# Fitting a nanobody to beta-phosphoglucomutase

How does a binder cover a hydrophobic patch while satisfying the polar groups around it? Burying nonpolar surface is favorable, but polar atoms stripped of water need new partners. This site on beta-phosphoglucomutase from Cytophagales poses that problem to a nanobody.

Target sequence: MKALILDLDGVITQTAKLHSQAWKKMFDVYLERKGRKEGITYQPLTIATDYRQLIDGIPRYDGVRNFLESRNIHLPEGDPDDEPGKETIAGLGNLKNLYFQEFIKQGMVDVYPDTINWLKQQRRQGLRTAVISASKNCEAILASVGLMELFDVRVDGVVSAKLNLKGKPAPDIFLEAARQLGVKPNEAAVFEDALAGVQAGKAGQFAIVVGIDRTGDAAALKQHGADLVIQNFPTE

Starting nanobody: QVQLQESGGGLVQPGGSLRLSCAASGDISSASFVGWYRQSPGKQRELVATILSGGGTLHVYSVKGRFTISRENAKNAWYLQMNSLKPEDTGVYYCHANLGVDDHSWGQGTQVTVSS

Structure prediction before any mutation:
């Protein structure tokens, strides 16, 4: 084992809930307005099912597309520069991002101290570390909590867009992290809390895929590719 | 090919303890990780504890605080100390070593039964 590759949200930072809240706020408002216009009652976003299965851990616009498809709603792709709230895949994604960035500004980002302490210990033992994220907000989140120097490599939504990487559950983001670390996948461990993330780690043929059970769904993490499921990193 | 042999299984009452040992026939110091899997009745084999080559240990939540994995490189051996055993810990326990791409070694398995 030469390297550790960790997802940001729900592994390093307590931001999975902030993401899910931003998604729910955006979609519930949109669906209520659209339903009133059309005379239809759309089911609101359910965090335990819709968010977990359709959105969690994947690129933002893919999450918008997946959720809308589940409600039989079809919108044009739009443009990344669309105004937040424009009725396009991009416009809705940009609105979710606006809500999430407001949570960061309000200082709502916390860390998992056990993860941080465990990582520092592994780094002292010579292991290299990478942070990966589907989000373009990874740098802002890490800066807000002073963790930028904990990682030798960052492969986030900004890097993924520049390199045209496929999002989770494709393994591309993890494979790119391994490449930038100068290690083979079988020399690295993957740490993920999202179903799409453990699928991506498994698809990449990493030495071990560790699922982090934040939601009480260890069976689903294992079924989707985790080799081992933990709730907390060791404190010693 | 490195061969692995488990020992230390058996029948124990709930709340009891067992220590599993894995002995390797060759040098496993270069292994990416070593670990213990278990196969509960009617279920698939699952990893329950591992030691990464950097010395970091990880345990599934259901055994955290009760099971402790350890490694002795000088003896090509690793161990699973199992305390506060519960009936749900019943199964066949296998030691495993990841030595590289397509180079995995497995023990034969040792039965652990937790029953009153």
């Amino acid at each position: 084992m030469k390297a550790l590759i960790l997802d940001l949200d729900g592994v390093i930072t307590q931001t999975a809930k902030l993401h899910s809240q931003a998604w729910k706020k955006m979609f519930d408002v949109y669906l209520e307005r659209k339903g009133r216009k059309e005379g239809i009652t759309y089911q609101p976003l359910t965090i335990a099912t819709d968010y977990r299965q359709l959105i969690d851990g994947i690129p933002r616009y893919d999450g918008v597309r997946n959720f809308l498809e589940s409600r039989n709603i079809h919108l044009p792709e739009g443009d990344p520069d669309d105004e937040p709230g424009k009725e396009t895949i991009a416009g809705l994604g940009n609105l979710k991002n606006l809500y999430f960035q407001e949570f960061i500004k309000q200082g709502m980002v916390d860390v998992y101290p056990d993860t941080i302490n465990w990582l520092k210990q592994q780094r002292r033992q010579g292991l290299r570390t990478a942070v990966i994220s589907a989000s373009k907000n990874c740098e802002a989140i890490l800066a807000s909590v002073g963790l930028m120097e904990l990682f030798d490599v960052r492969v986030d939504g900004v890097v993924s867009a520049k390199l045209n990487l496929k999002g989770k559950p494709a393994p591309d983001i993890f494979l790119e992290a391994a490449r930038q670390l100068g290690v083979k996948p079988n020399e690295a461990a993957v740490f993920e809390d999202a179903l799409a993330g453990v699928q991506a780690g498994k698809a990449g043929q990493f030495a071990i895929v560790v699922g982090i059970d934040r939601t009480g769904d260890a069976a689903a993490l294992k079924q989707h590719g985790a080799d081992l499921v933990i709730q907390n990193f060791p404190t010693e | 090919q490195v061969q692995l042999q488990e020992s230390g299984g058996g029948l124990v009452q709930p709340g009891g303890s067992l220590r599993l040992s894995c002995a390797a026939s060759g040098d496993i110091s270069s292994a990416s990780f070593v670990g213990w899997y278990r196969q509960s009745p009617g279920k698939q084999r699952e990893l329950v504890a591992t030691i990464l080559s950097g010395g970091g240990t990880l345990h599934v939540y259901s055994v955290k605080g009760r099971f402790t994995i350890s490694r002795e490189n000088a003896k090509n051996a690793w161990y699973l100390q199992m305390n506060s055993l519960k009936p749900e810990d019943t199964g066949v326990y296998y030691c495993h070593a990841n030595l590289g791409v397509d180079d995995h070694s497995w023990g034969q398995g040792t039965q652990v039964t937790v029953s009153s």

All structures and binding changes here are computed, and none is confirmed by experiment. Numbering runs sequentially along each chain, without an antibody scheme.

At the start, the binder's Leu58 nestles among target Trp118, Phe191, Val210, Leu228 and Pro234, while its Phe33 rests on target Ala207 and Ile208. Each mutant changes the binder and is compared with the current lead, the best design so far.

## Ser53Arg, Gly100Arg, Val101Ile

What do serine 53 to arginine, glycine 100 to arginine and valine 101 to isoleucine do to the interaction? They are predicted to loosen it greatly.

Ser53, in CDR2, hydrogen-bonds to the backbone of target Met1, and both CDR3 residues meet target Asn186. Arginine may forfeit that bond, but the mutant has no reliable modelled placement. Wherever that happens, new contacts are unknown and explanations are inferences.

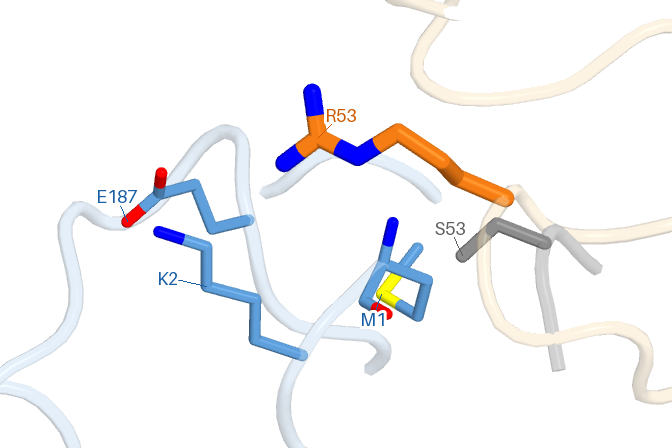
Serine 53 to arginine beside target Met1, Lys2 and Glu187, with the old side chain gray, the new orange and target residues blue. The close-ups each come from a single predicted structure, whose polar contacts are dashed; the text counts only contacts that most of the models share.

## Ser32Ala, Leu52Thr, Gly54Arg

If only improvements are worth making, do serine 32 to alanine, leucine 52 to threonine and glycine 54 to arginine qualify? They don't; predicted binding falls steeply.

No dependable complex emerges. In CDR2, threonine may lose leucine's packing against target Met1 and Trp118, while arginine may crowd target Gln122 and Gln125.

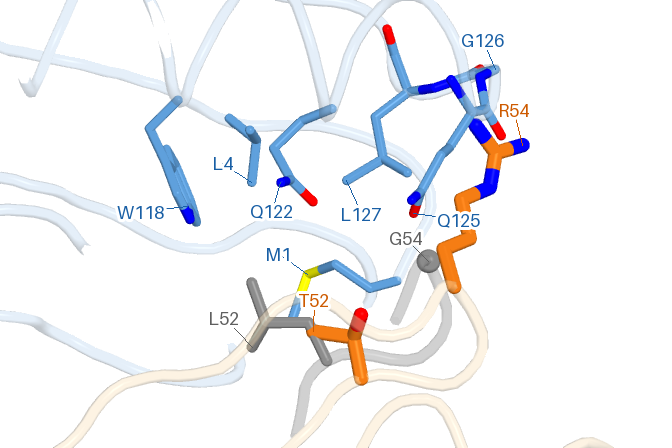
Leucine 52 to threonine and glycine 54 to arginine, overlaid on the lead's pose near target Met1, Trp118, Gln122 and Gln125.

## Ser32Gly, Leu52Phe, Ser53Leu

With serine 32 to glycine, leucine 52 to phenylalanine and serine 53 to leucine, does binding go down? Yes, predicted binding drops sharply.

All three original residues touch target Met1. The mutant's placement is uncertain, but two bulkier side chains may overfill that corner.

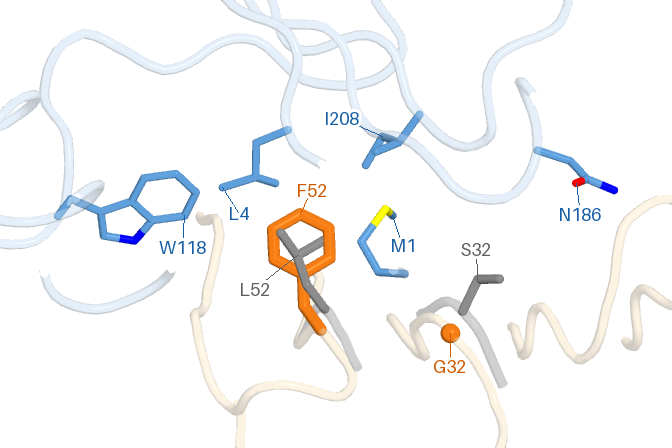
Leucine 52 to phenylalanine and serine 32 to glycine, overlaid on the lead's pose near target Met1, Trp118 and Asn186.

## Ser32Asp, Leu52Ile, Val101Lys

True or false: serine 32 to aspartate, leucine 52 to isoleucine and valine 101 to lysine weaken binding? True, the predicted loss is large.

Two charges replace neutral residues beside target Asn186 and may be costly to bury. Without a trustworthy structure, isoleucine's different branching is equally suspect.

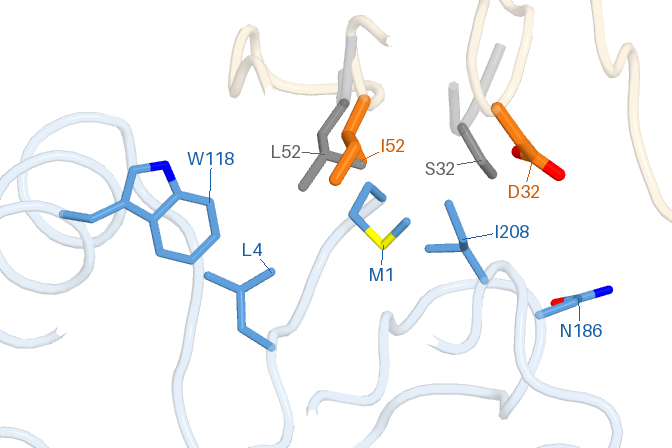
Leucine 52 to isoleucine and serine 32 to aspartate near target Met1, Trp118 and Asn186.

## Gly55Gln, Leu58Phe

How does predicted affinity respond to glycine 55 to glutamine and leucine 58 to phenylalanine? It falls a long way.

Leu58 occupies the hydrophobic patch, whereas Gly55 has no steady target contact. Losing glycine's flexibility could distort CDR2, but the complex is unresolved and contacts cannot assign the blame.

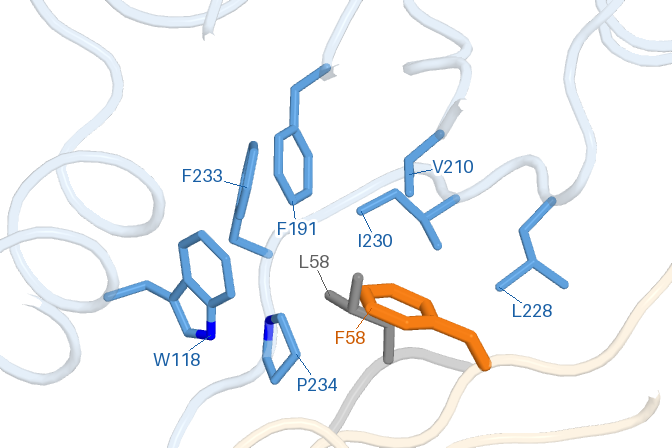
Leucine 58 to phenylalanine among target Trp118, Phe191 and Val210.

## Ser53Trp, His59Leu, Asn98Leu

Which way do serine 53 to tryptophan, histidine 59 to leucine and asparagine 98 to leucine push binding? Far downward, in the prediction.

Three polar side chains turn hydrophobic, and no convincing arrangement results. Tryptophan may disrupt serine's hydrogen bond to target Met1.

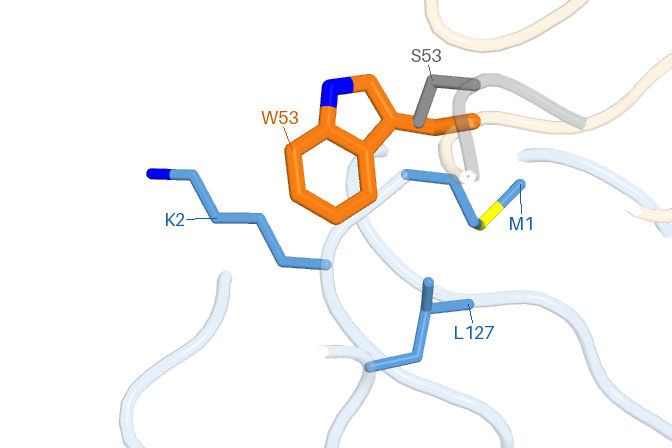
Serine 53 to tryptophan, overlaid on the lead's pose near target Met1, Lys2 and Leu127.

## Phe33Ala, Asn98Met

What do phenylalanine 33 to alanine and asparagine 98 to methionine do to the interaction? They loosen the modelled interaction severely.

Alanine removes the CDR1 ring covering target Ala207 and Ile208, and methionine replaces a nearby CDR3 amide. A gap may open, though the resulting geometry is unclear.

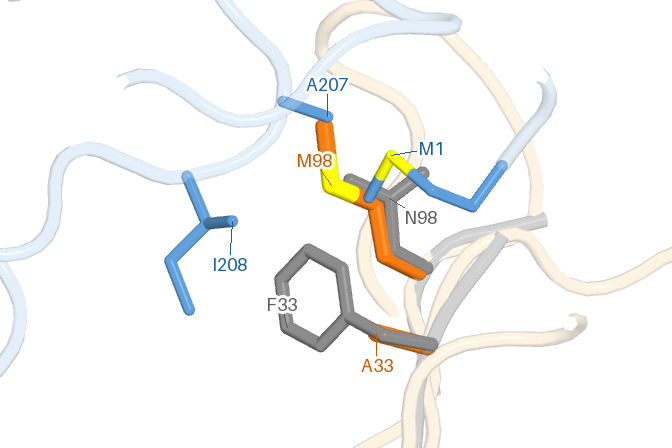
Phenylalanine 33 to alanine and asparagine 98 to methionine, overlaid on the lead's pose near target Ala207 and Ile208.

## Phe33Leu, Thr57His

Do phenylalanine 33 to leucine and threonine 57 to histidine qualify as an improvement? They don't; predicted binding is about flat, so the starting design remains the current lead.

Leu33 keeps the packing against target Ile208 but loses it against target Ala207, suggesting that a smaller hydrophobic group can suffice. Position 57 only grazes the target with either side chain.

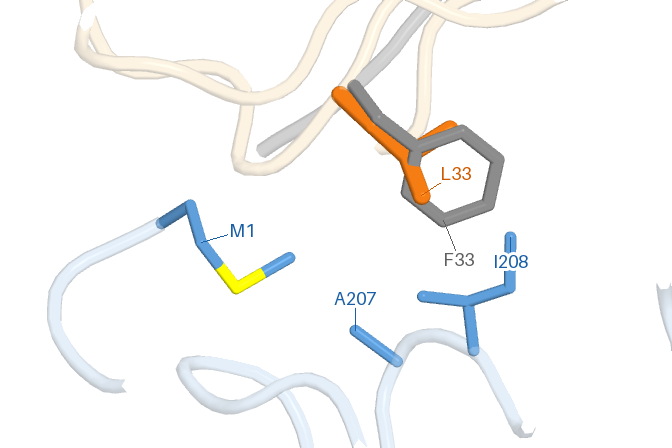
Phenylalanine 33 to leucine beside target Met1, Ala207 and Ile208.

## Ser32Phe, Thr50Phe

If you introduce serine 32 to phenylalanine and threonine 50 to phenylalanine, does binding go down? Yes, computed binding drops heavily.

Ser32 brushes target Met1 and Asn186, and Thr50 brushes target Ile208 and Leu228. The mutant finds no credible fit, perhaps because light contact need not mean room for a ring.

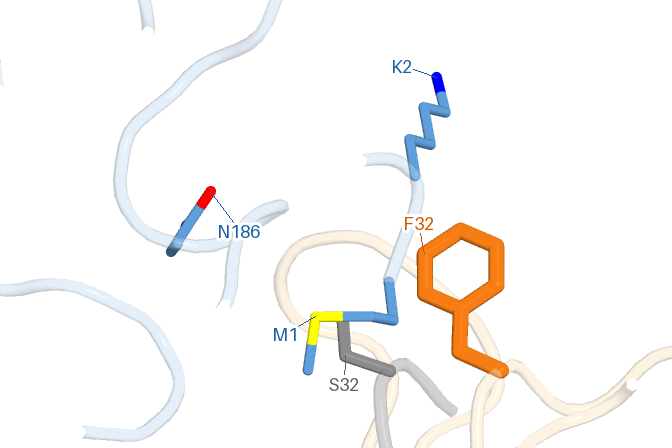
Serine 32 to phenylalanine beside target Met1, Lys2 and Asn186.

## Phe33Glu, Gly56Ser, Thr57Ile

Is it true that phenylalanine 33 to glutamate, glycine 56 to serine and threonine 57 to isoleucine weaken binding? It is; expected binding is far poorer.

The new contacts are uncertain, but a carboxylate probably suits target Ala207 and Ile208 poorly. The other two positions start with only glancing contacts.

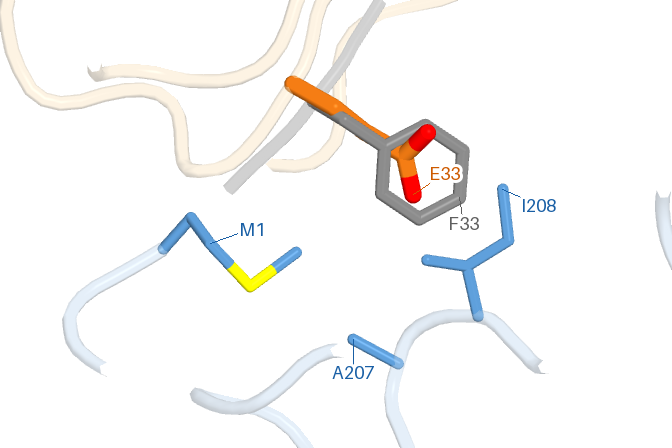
Phenylalanine 33 to glutamate beside target Ala207 and Ile208.

## Thr50Asn, Gly100Asp

What happens to predicted affinity with threonine 50 to asparagine and glycine 100 to aspartate? It plunges.

Both original residues touch the target lightly and the mutant cannot be placed reliably, so contacts explain little. Asparagine may be too polar beside target Ile208 and Leu228.

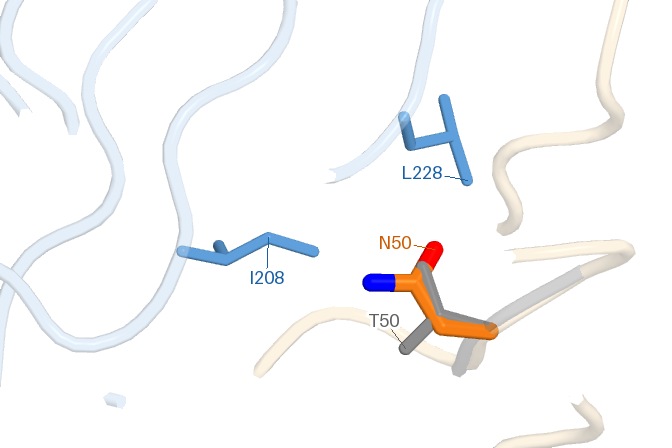
Threonine 50 to asparagine, overlaid on the lead's pose near target Ile208 and Leu228.

## Leu52Thr, His59Lys

Where do leucine 52 to threonine and histidine 59 to lysine push binding? Steeply downward, as modelled.

Threonine again may fall short of target Met1 and Trp118, while lysine adds charge near target Val229 and Ile230. No dependable structure separates these possibilities.

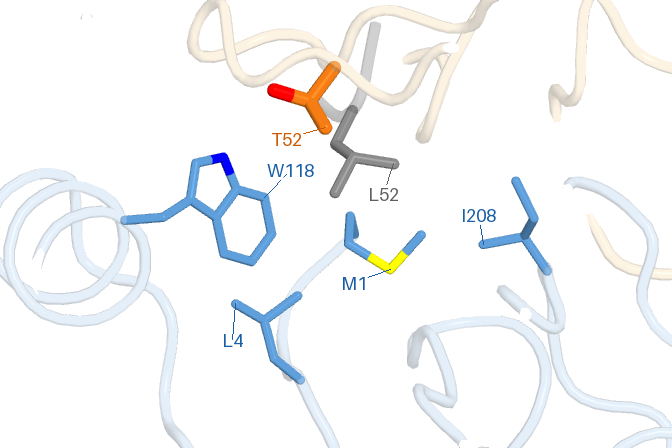
Leucine 52 to threonine, overlaid on the lead's pose near target Met1 and Trp118.

## Ser32Asn, Ser53Asp, Leu58Glu

What do serine 32 to asparagine, serine 53 to aspartate and leucine 58 to glutamate do to the interaction? They are predicted to loosen it drastically.

No clear binding mode survives. Glutamate is a likely culprit, since it would bury a charge in the patch around target Trp118 and Phe191.

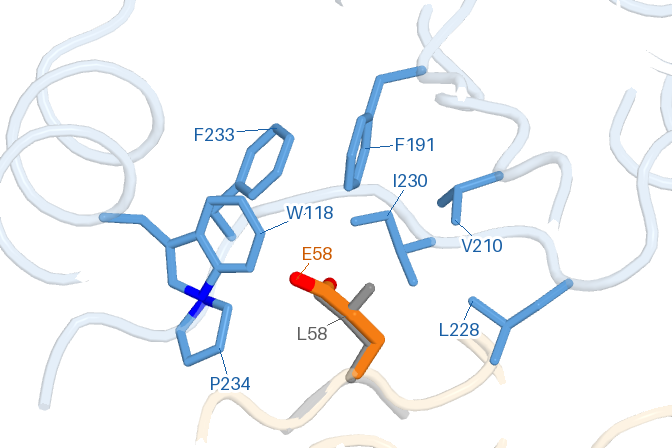
Leucine 58 to glutamate, overlaid on the lead's pose among target Trp118, Phe191 and Val210.

## Ser32Asn, Gly56Leu, Val101Lys

On a budget reserved for gains, do serine 32 to asparagine, glycine 56 to leucine and valine 101 to lysine qualify? No; predicted binding is much weaker, and the starting design still leads.

The complex is poorly defined. Leucine may strain CDR2 near target Gln122, or lysine may lose valine's packing against target Asn186.

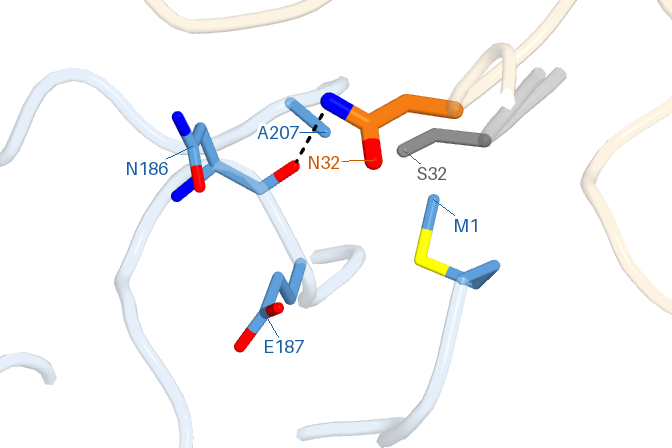
Serine 32 to asparagine beside target Met1, Asn186 and Ala207.

## Phe33Trp, Leu58Phe

With phenylalanine 33 to tryptophan and leucine 58 to phenylalanine, does binding go down? No, predicted binding goes up, and this mutant becomes the current lead.

Trp33, whose ring carries an NH donor, keeps the old packing and hydrogen-bonds to the backbone of target Ala207, as binder Asn98 now does too. Phe58 trades target Val210 for Ile230. Binder Leu52 shifts from target Trp118 to Ile208, and binder Ser53 loses its packing against target Met1. The new bonds may explain the gain, though neither change earns the credit alone.

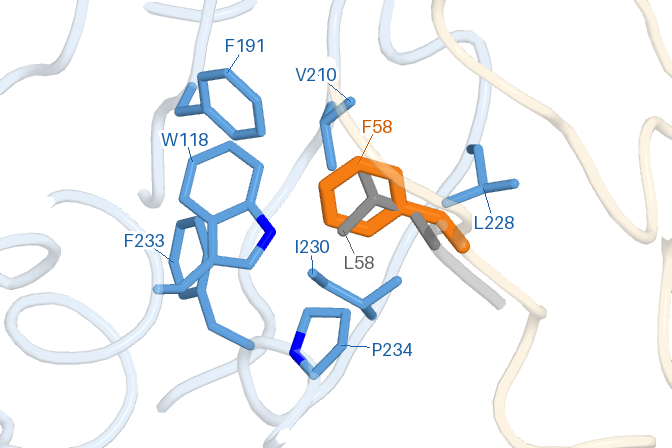
Leucine 58 to phenylalanine among target Trp118, Phe191, Val210 and Ile230.

## Ser32Asn, Gly54Ser, Phe58Leu

True or false: serine 32 to asparagine, glycine 54 to serine and phenylalanine 58 to leucine weaken binding? False; predicted binding improves, and this mutant takes the lead.

Two faint contacts become substantial. Asn32 hydrogen-bonds to the backbones of target Met1 and Asn186, while Ser54 bonds to target Gln122 and lies against target Gln125 and Leu127. Leu58 regains target Val210 but stops packing against target Leu228 and Pro234. Binder Leu52 returns to target Trp118, easing off target Met1 and Ile208. The added hydrogen bonds plausibly help, and earlier losses involving Asn32 may reflect its different companions.

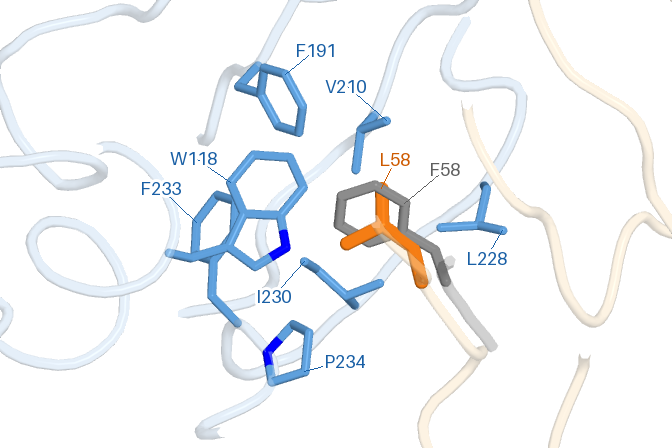
Phenylalanine 58 to leucine among target Trp118, Phe191, Val210 and Ile230.

## What this target wants

The best design carries serine 32 to asparagine, phenylalanine 33 to tryptophan and glycine 54 to serine. Its interface is modelled with confidence, and its predicted binding is far better than at the start.

Final sequence: QVQLQESGGGLVQPGGSLRLSCAASGDISSANWVGWYRQSPGKQRELVATILSSGGTLHVYSVKGRFTISRENAKNAWYLQMNSLKPEDTGVYYCHANLGVDDHSWGQGTQVTVSS

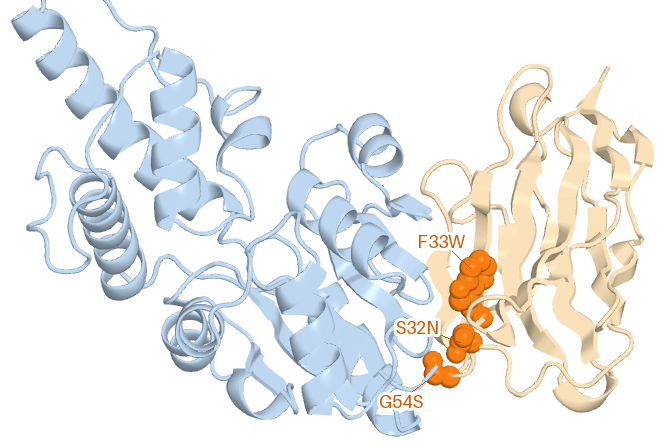
The final complex, with the target pale blue, the binder pale orange and side chains that differ from the start as orange spheres.

The predictions favor a hydrophobic center on the binder: leucine or phenylalanine at 58, leucine at 52, and a sizable nonpolar group at 33, where tryptophan also offers a hydrogen bond. Around it they favor compact, neutral polar residues, with Asn32, Ser53 and Asn98 bonding to target backbone and Ser54 to target Gln122. The unchanged framework adds a salt bridge from Glu46 to target Lys222 and sets Leu47 and Val60 against target Leu228.

They disfavor charge in the center, alanine at 33, and very bulky or charged replacements at 32, 53 and 54. Because every mutant combines changes, each preference remains an inference.